Student: The target is a ribosomal-protein-alanine acetyltransferase from Labrys. Its site mixes aromatic rings and small hydrophobic side chains with amides and charges. How can a binder cover the greasy parts without stranding polar groups away from water?

Target: MDICIRKAEGEKDLSFMLGLGRRLAAVIETGLHEPAEIQAFQDAFSAVNLRNPAAGSLSLIAEDSVGIGHGFLHALPGADGITGRTIGYVALLAVTEEAEGTGVAKRLLASAEDWAREQGYAALSLDVFASNHRGRLFYERNGFATETLRLVKKL

Starting minibinder: SRRQREAEQIFRDAFALLELLDGGSEDFERMERLANRIFDGLLRLRGDAREEILRLRRALERARDDPPAFRRAVADLLRFVFIDAFRLRLGEN

The predicted pose of the binder on its target:
């Protein structure tokens, strides 16, 4: 797949990101939540970050040679939980079903790493749900290490 | 528990505030009331993040007469709620 990475711009890109971002809820399973609650959270998280991006944030589109979008990434300045230092935070990373396994997510992530280095951030961090097995494997293969684990016991 | 009920209230207020923000509301007084309830709850639950919460609050107060800045300050508060405020930390005990 022949892909170009560019900054997101305009209403068409926003619609693409919001629409594709809804798929991220599909890999979330917690045992404690109804699918509708999970979807509402995902949609709210995406809307606040994509419609009203933080200062210094980054939105990237992966598109093919004819201009069809295949993935996006949104990152912003975050805070290290231990020191308060500014680090890069990947809030959203999604690819189309067609783009799964094609290297698009890796290209988007590499671009976010470059951005974080350009900003002077010492690290890039993210959160991933335990049930998102594909995502967890992808991030481990790309050099991310687990920092903390949030454990929940249903009573 | 009282802490859990307060956390649930913060989320309800955050969803309500987001709905106003996304809908393009110009009812800045209502948005500010919701934001202030969220700030008050956050200060009770996340004393460890007090400085960041106060920074967010001051940014919103400074933006009262600047609609684009006000909308950004509201969005920054909501991002804090959805990304940072309820991550599990051992110090929450």
């Amino acid at each position: 797949m022949d892909i170009c990475i560019r900054k997101a711009e305009g209403e068409k890109d926003l619609s693409f990101m919001l629409g594709l971002g809804r798929r991220l809820a599909a890999v979330i399973e917690t045992g404690l939540h109804e699918p509708a609650e999970i979807q509402a959270f995902q949609d709210a998280f995406s809307a606040v970050n994509l419609r009203n991006p933080a200062a210094g944030s980054l939105s990237l589109i992966a598109e093919d040679s004819v201009g069809i979008g295949h993935g996006f990434l949104h990152a912003l300045p975050g805070a290290d939980g231990i020191t308060g230092r500014t680090i890069g935070y990947v809030a959203l990373l999604a690819v189309t079903e067609e783009a799964e396994g094609t290297g698009v997510a890796k290209r988007l992530l590499a671009s976010a790493e470059d951005w974080a280095r350009e900003q002077g951030y010492a690290a890039l961090s993210l959160d991933v749900f335990a049930s998102n097995h594909r995502g967890r494997l992808f991030y481990e293969r790309n050099g991310f290490a687990t920092e903390t684990l949030r454990l929940v016991k249903k009573l | 528990s009282r802490r859990q009920r307060e956390a649930e209230q913060i989320f309800r207020d955050a969803f309500a505030l987001l709905e106003l923000l996304d809908g393009g509301s110009e009812d800045f007084e209502r948005m500010e009331r919701l934001a202030n309830r969220i700030f008050d709850g956050l200060l009770r639950l996340r004393g460890d993040a007090r400085e960041e919460i106060l920074r967010l609050r001051r940014a919103l107060e400074r933006a009262r007469d600047d609609p684009p800045a006000f909308r950004r300050a509201v969005a920054d508060l909501l991002r804090f709620v959805f990304i940072d405020a309820f991550r599990l930390r051992l110090g929450e005990n």

Tutor: The starting design uses two helices. From helix 1, Phe15 and Leu18 cover the target's Ala44, and Asp22 pairs with its Arg51. From helix 4, Phe82 and Ile83 meet target aromatics, and Arg87 pairs with its Asp127. All structures and binding outcomes here are computed, not measured.

Student: Does the F82H+I83E design bind the target less well than the start?

Tutor: Yes, it is predicted to bind far less well. The binder's Phe82 rests against the target's Phe41 and Ala44, and Ile83 against its Phe45 and Tyr89. With both mutations, no reliable pose emerges. Polar groups probably suit this hydrophobic patch poorly, though neither mutation can be blamed alone.

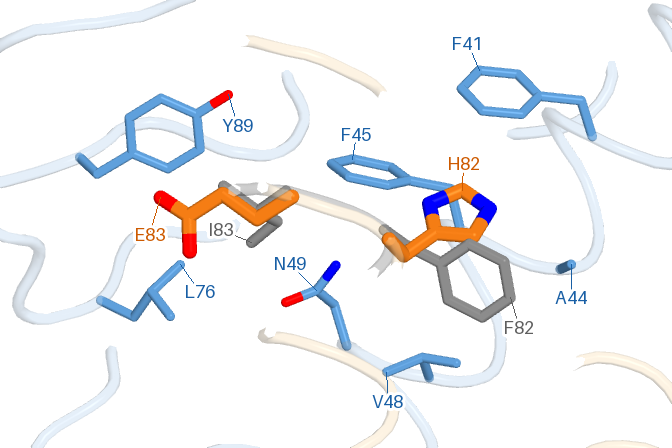
F82H+I83E near Phe41, Phe45 and Tyr89, with old side chains gray, new ones orange and target residues blue. Only one of the repeated predictions is pictured each time, with dashes for its possible hydrogen bonds; only those that persist from model to model count as bonds in the text.

Student: What happens to binding when the binder carries L88G?

Tutor: Predicted binding improves greatly. The binder's loop residue Leu88 has no stable contact, and glycine only grazes the target's Arg150. However, binder Phe86 now reaches target Phe41, Phe45 and Asp127, while binder Phe82 leaves Phe41. Glycine's flexibility may let the end of helix 4 settle. This becomes the working design, on which further mutations build.

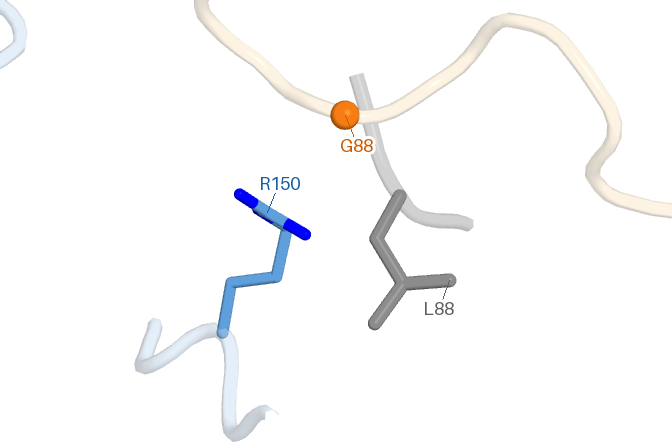
L88G near target Arg150, with the old binder laid onto the new pose.

Student: In what direction, if any, would R72Q move binding?

Tutor: Upward, in the prediction. The binder's Arg72 has no lasting partner, whereas glutamine hydrogen-bonds to the backbone of target Pro53. The shorter, neutral amide seems to fit that loop better. The working design keeps it.

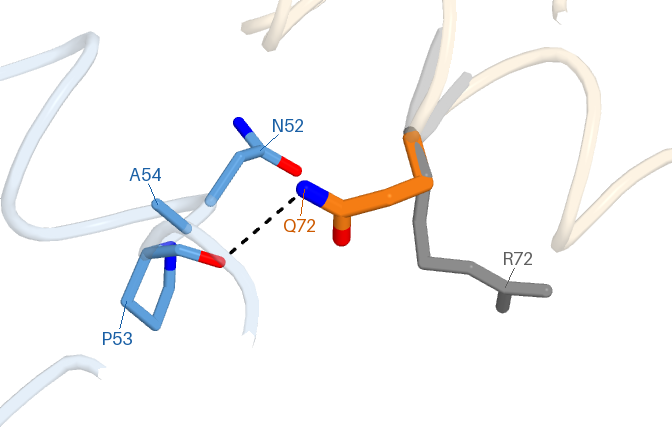
R72Q beside target Asn52, Pro53 and Ala54.

Student: Could F86I cost the binder some of its grip?

Tutor: No, the modelled grip stays about the same. Isoleucine retains target Phe41, Phe45 and Asp127 but loses Phe129, while binder Ala85 gains Phe41. An aromatic ring appears dispensable here, but the working design is unchanged.

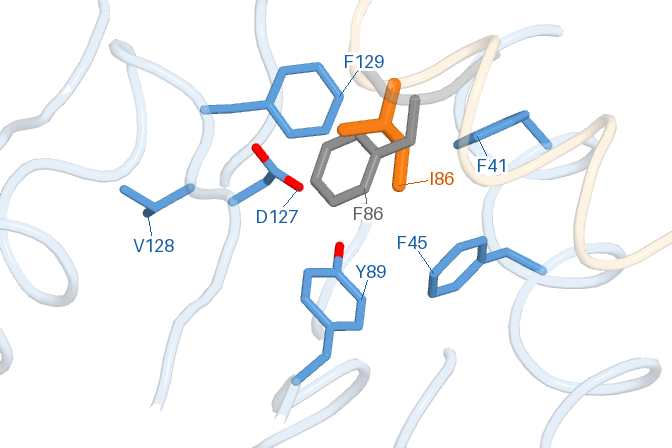
F86I among target Phe41, Phe45, Asp127 and Phe129.

Student: So if I introduce L21Y, does binding go down?

Tutor: Yes, predicted binding drops sharply. Leu21, on binder helix 1, only brushes target Asn52. Tyrosine hydrogen-bonds to it, and binder Leu78 gains contact with target Val48. These gains don't explain the loss.

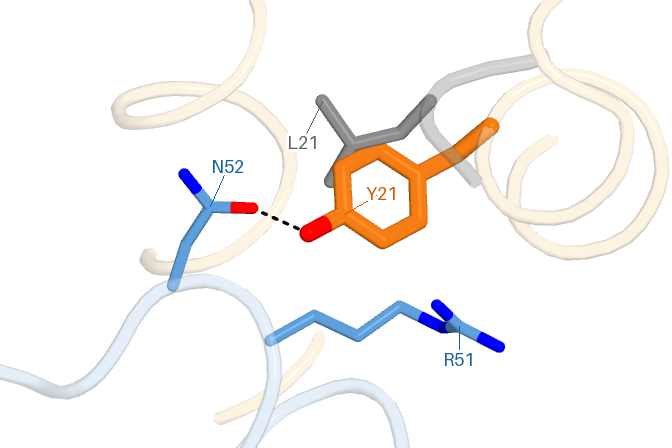
L21Y beside target Arg51 and Asn52.

Student: Does the L21D variant bind less well than the working design?

Tutor: Yes, far less well, by prediction. Aspartate skims target Asn52 just as leucine does, and binder Leu78 again meets target Val48. The contacts offer no cause, though aspartate generally favors helices less than leucine.

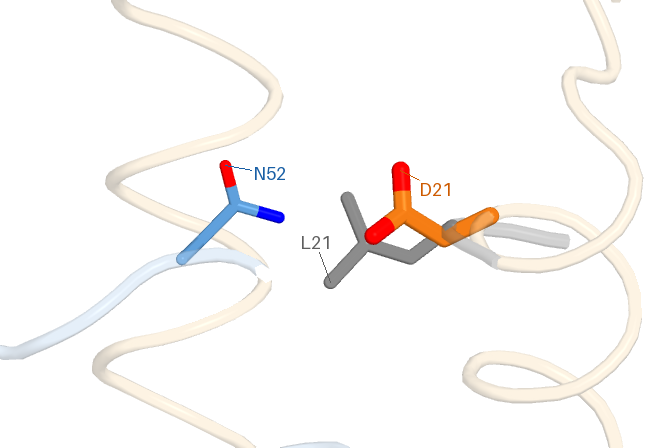
L21D next to target Asn52.

Student: What happens to binding with L78Y+G88A?

Tutor: It is expected to deteriorate severely. Tyrosine, on helix 4, leans more fully on target Val48 than leucine does, while alanine loses glycine's faint touch on target Arg150. The binder's Asp22, Phe82 and Phe86 lose their packing against the target's Arg51, Ala44 and Phe45, respectively. The bulkier ring, the stiffer loop or both may shift the binder.

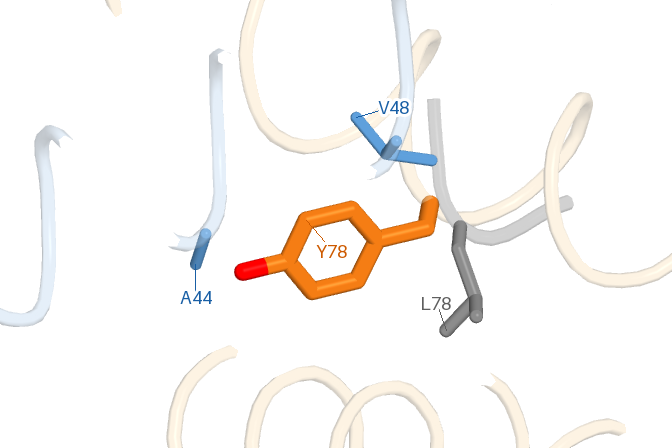
L78Y near target Ala44 and Val48.

Student: Which way, if any, would F11M+F86L move binding?

Tutor: Upward, as computed. On binder helix 1, Phe11 has no regular contact, but methionine reaches target Phe41. Leu86 keeps phenylalanine's target partners, Phe41, Phe45, Asp127 and Phe129, and binder Phe15 and Ala85 also close around Phe41. Fuller burial of that ring plausibly helps, though the credit can't be divided. Both mutations join the working design.

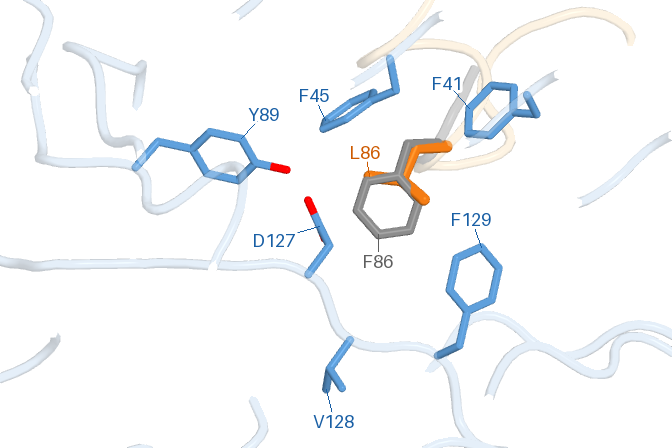
F86L among target Phe41, Phe45, Asp127 and Phe129.

Student: Could L18K+R87V cost the binder some grip?

Tutor: Yes, the predicted grip loosens greatly. Lysine still lies against target Ala44, but brings a charge to a nonpolar spot. Valine gives up arginine's salt bridge to target Asp127, scarcely reaching it or Arg150, and binder Leu86 loses Asp127 too. Either mutation could be responsible, despite added contact with target Val48.

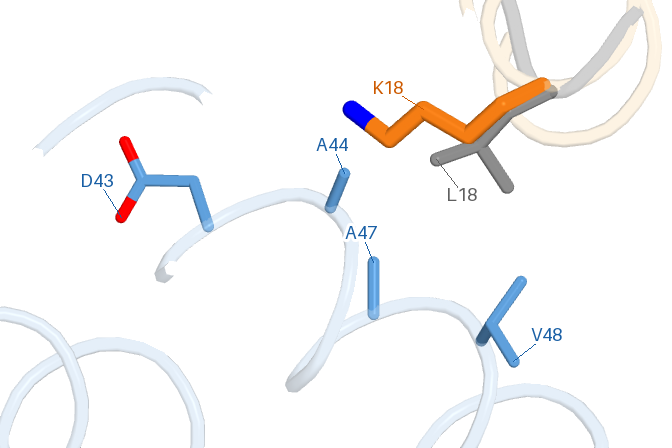
L18K near target Asp43, Ala44, Ala47 and Val48.

Student: So if I introduce F82M, does binding go down?

Tutor: No, it is predicted to hold about steady. Methionine covers target Phe41 and Ala44 as phenylalanine does, and adds Phe45, while binder Leu18 and Leu78 gain target Val48. A flexible hydrophobic chain apparently serves as well as a ring. The working design retains Phe82.

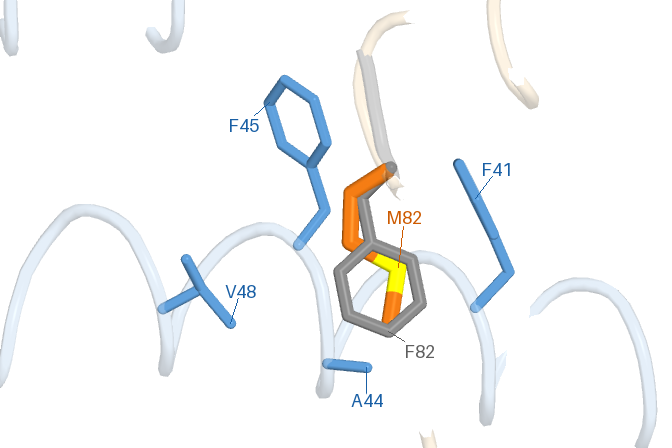
F82M facing target Phe41, Ala44 and Phe45.

Student: Does the E8R design bind less well?

Tutor: No, about as well, according to the prediction. Neither glutamate nor arginine at this helix 1 position stays in contact with the target, which probably explains why reversing the charge matters little. Glu8 stays.

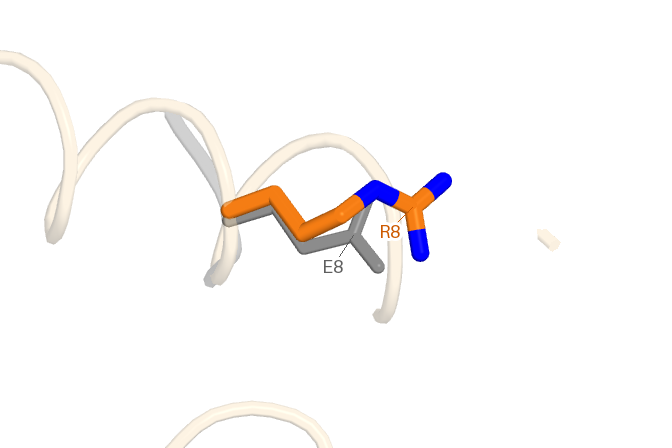
E8R, with no target residue close enough to be drawn.

Student: What happens when the binder carries Q4R+A75Q?

Tutor: Modelled binding deteriorates. Binder position 4 has no stable contact either way. Ala75 sits against target Asn52; glutamine keeps that contact and hydrogen-bonds to the target backbone at Ala47, Val48 and Arg51. Meanwhile, binder Gln72 switches its bond from target Pro53 to Asn52, and binder Phe15 loses target Phe41. The new bonds may not repay that rearrangement, though neither mutation is tested alone.

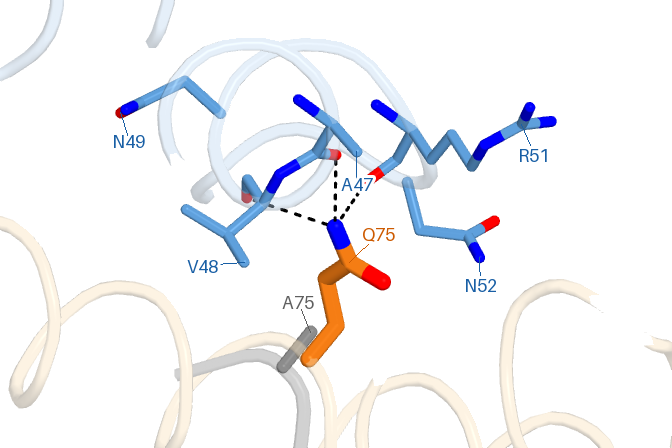
A75Q beside target Ala47, Val48, Arg51 and Asn52.

Student: In what direction, if any, would R79L move binding?

Tutor: Predicted binding more or less stays put. The binder's Arg79 hydrogen-bonds to the backbone of target Val48 and Asn52 and lies along Asn49 and Ala54. Leucine simply nestles against Val48, joined by binder Leu18 and Phe82. Binder Gln72 gains a bond to Asn52, while Phe15 loses target Phe41. These exchanges may roughly cancel. The working design keeps Arg79.

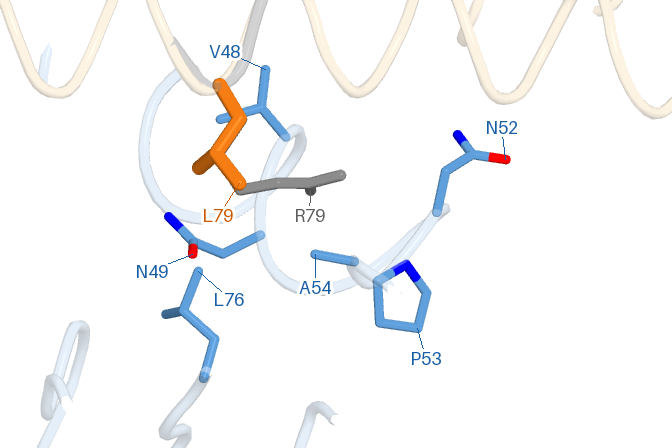
R79L near target Val48, Asn49, Asn52 and Ala54.

Student: Could L86R loosen the grip?

Tutor: No, the computed grip stays much as before. Arginine preserves leucine's contacts with target Phe41, Phe45, Asp127 and Phe129, and adds a hydrogen bond to the Asp127 backbone. Its hydrocarbon stem presumably stands in for leucine, which remains in the working design.

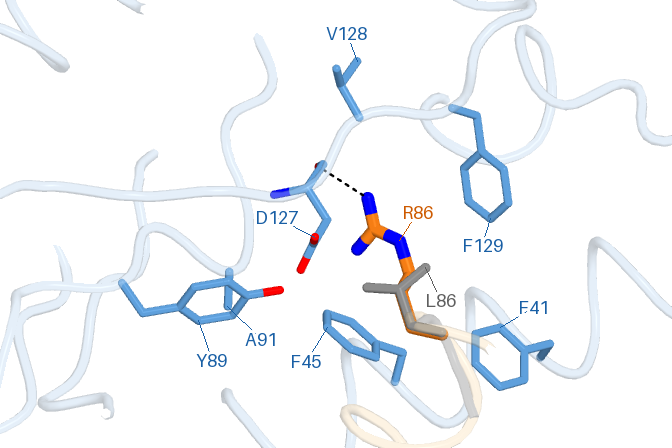
L86R among target Phe41, Phe45, Asp127 and Phe129.

Student: So if I introduce L21R, does binding go down?

Tutor: Yes, it is predicted to drop. Where leucine just grazes target Asn52, arginine bonds to the backbone of target Ala47 and presses against Arg51. Binder Phe15 also loses target Phe41, despite gains around Val48 and Asn52. Repulsion between the arginines may contribute, but tyrosine and aspartate fare badly too, so leucine may have a role that the contacts don't reveal.

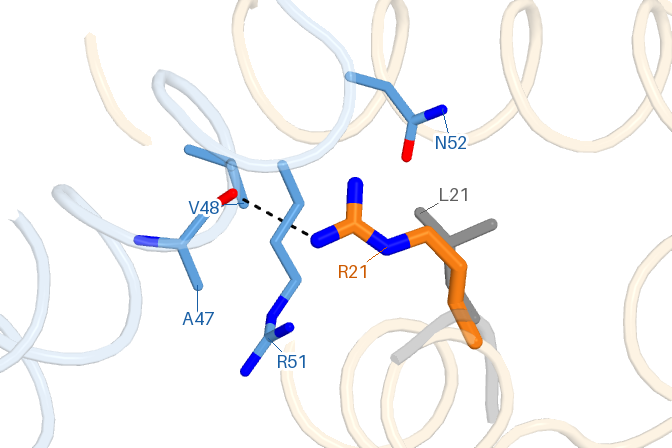
L21R beside target Ala47, Arg51 and Asn52.

Student: Which design comes out best overall?

Tutor: The one carrying F11M+R72Q+F86L+L88G, which has a confidently modelled interface and is predicted to bind far better than the start.

Its sequence: SRRQREAEQIMRDAFALLELLDGGSEDFERMERLANRIFDGLLRLRGDAREEILRLRRALERARDDPPAFRQAVADLLRFVFIDALRGRLGEN

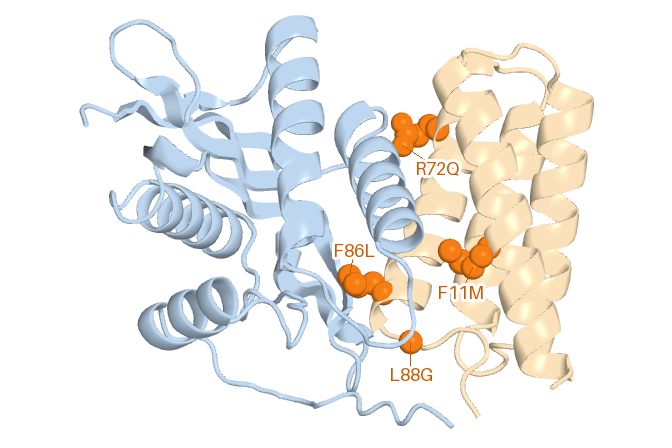
The whole final complex, with the target pale blue, the binder pale orange and side chains that differ from the start as orange spheres.

Student: What does this target want from a binder?

Tutor: The predictions favor hydrophobic cover over the target's Phe41, Ala44, Phe45 and Tyr89, supplied by binder Met11, Phe15, Leu18, Phe82, Ile83, Ala85 and Leu86. Position 82 also accepts methionine, and 86 tolerates several side chains with substantial nonpolar surface, even arginine.

Around that patch, they favor binder Gln72 bonding to the target's loop backbone, and a flexible Gly88. The best design retains salt bridges from Asp22 to target Arg51 and from Arg87 to target Asp127, while binder position 79 can use either hydrogen bonds or nonpolar contact.

They disfavor replacing binder Leu21 with tyrosine or a charged residue, as well as the pairs F82H+I83E, L18K+R87V, L78Y+G88A and Q4R+A75Q. Extra hydrogen bonds alone are no guarantee of better predicted binding.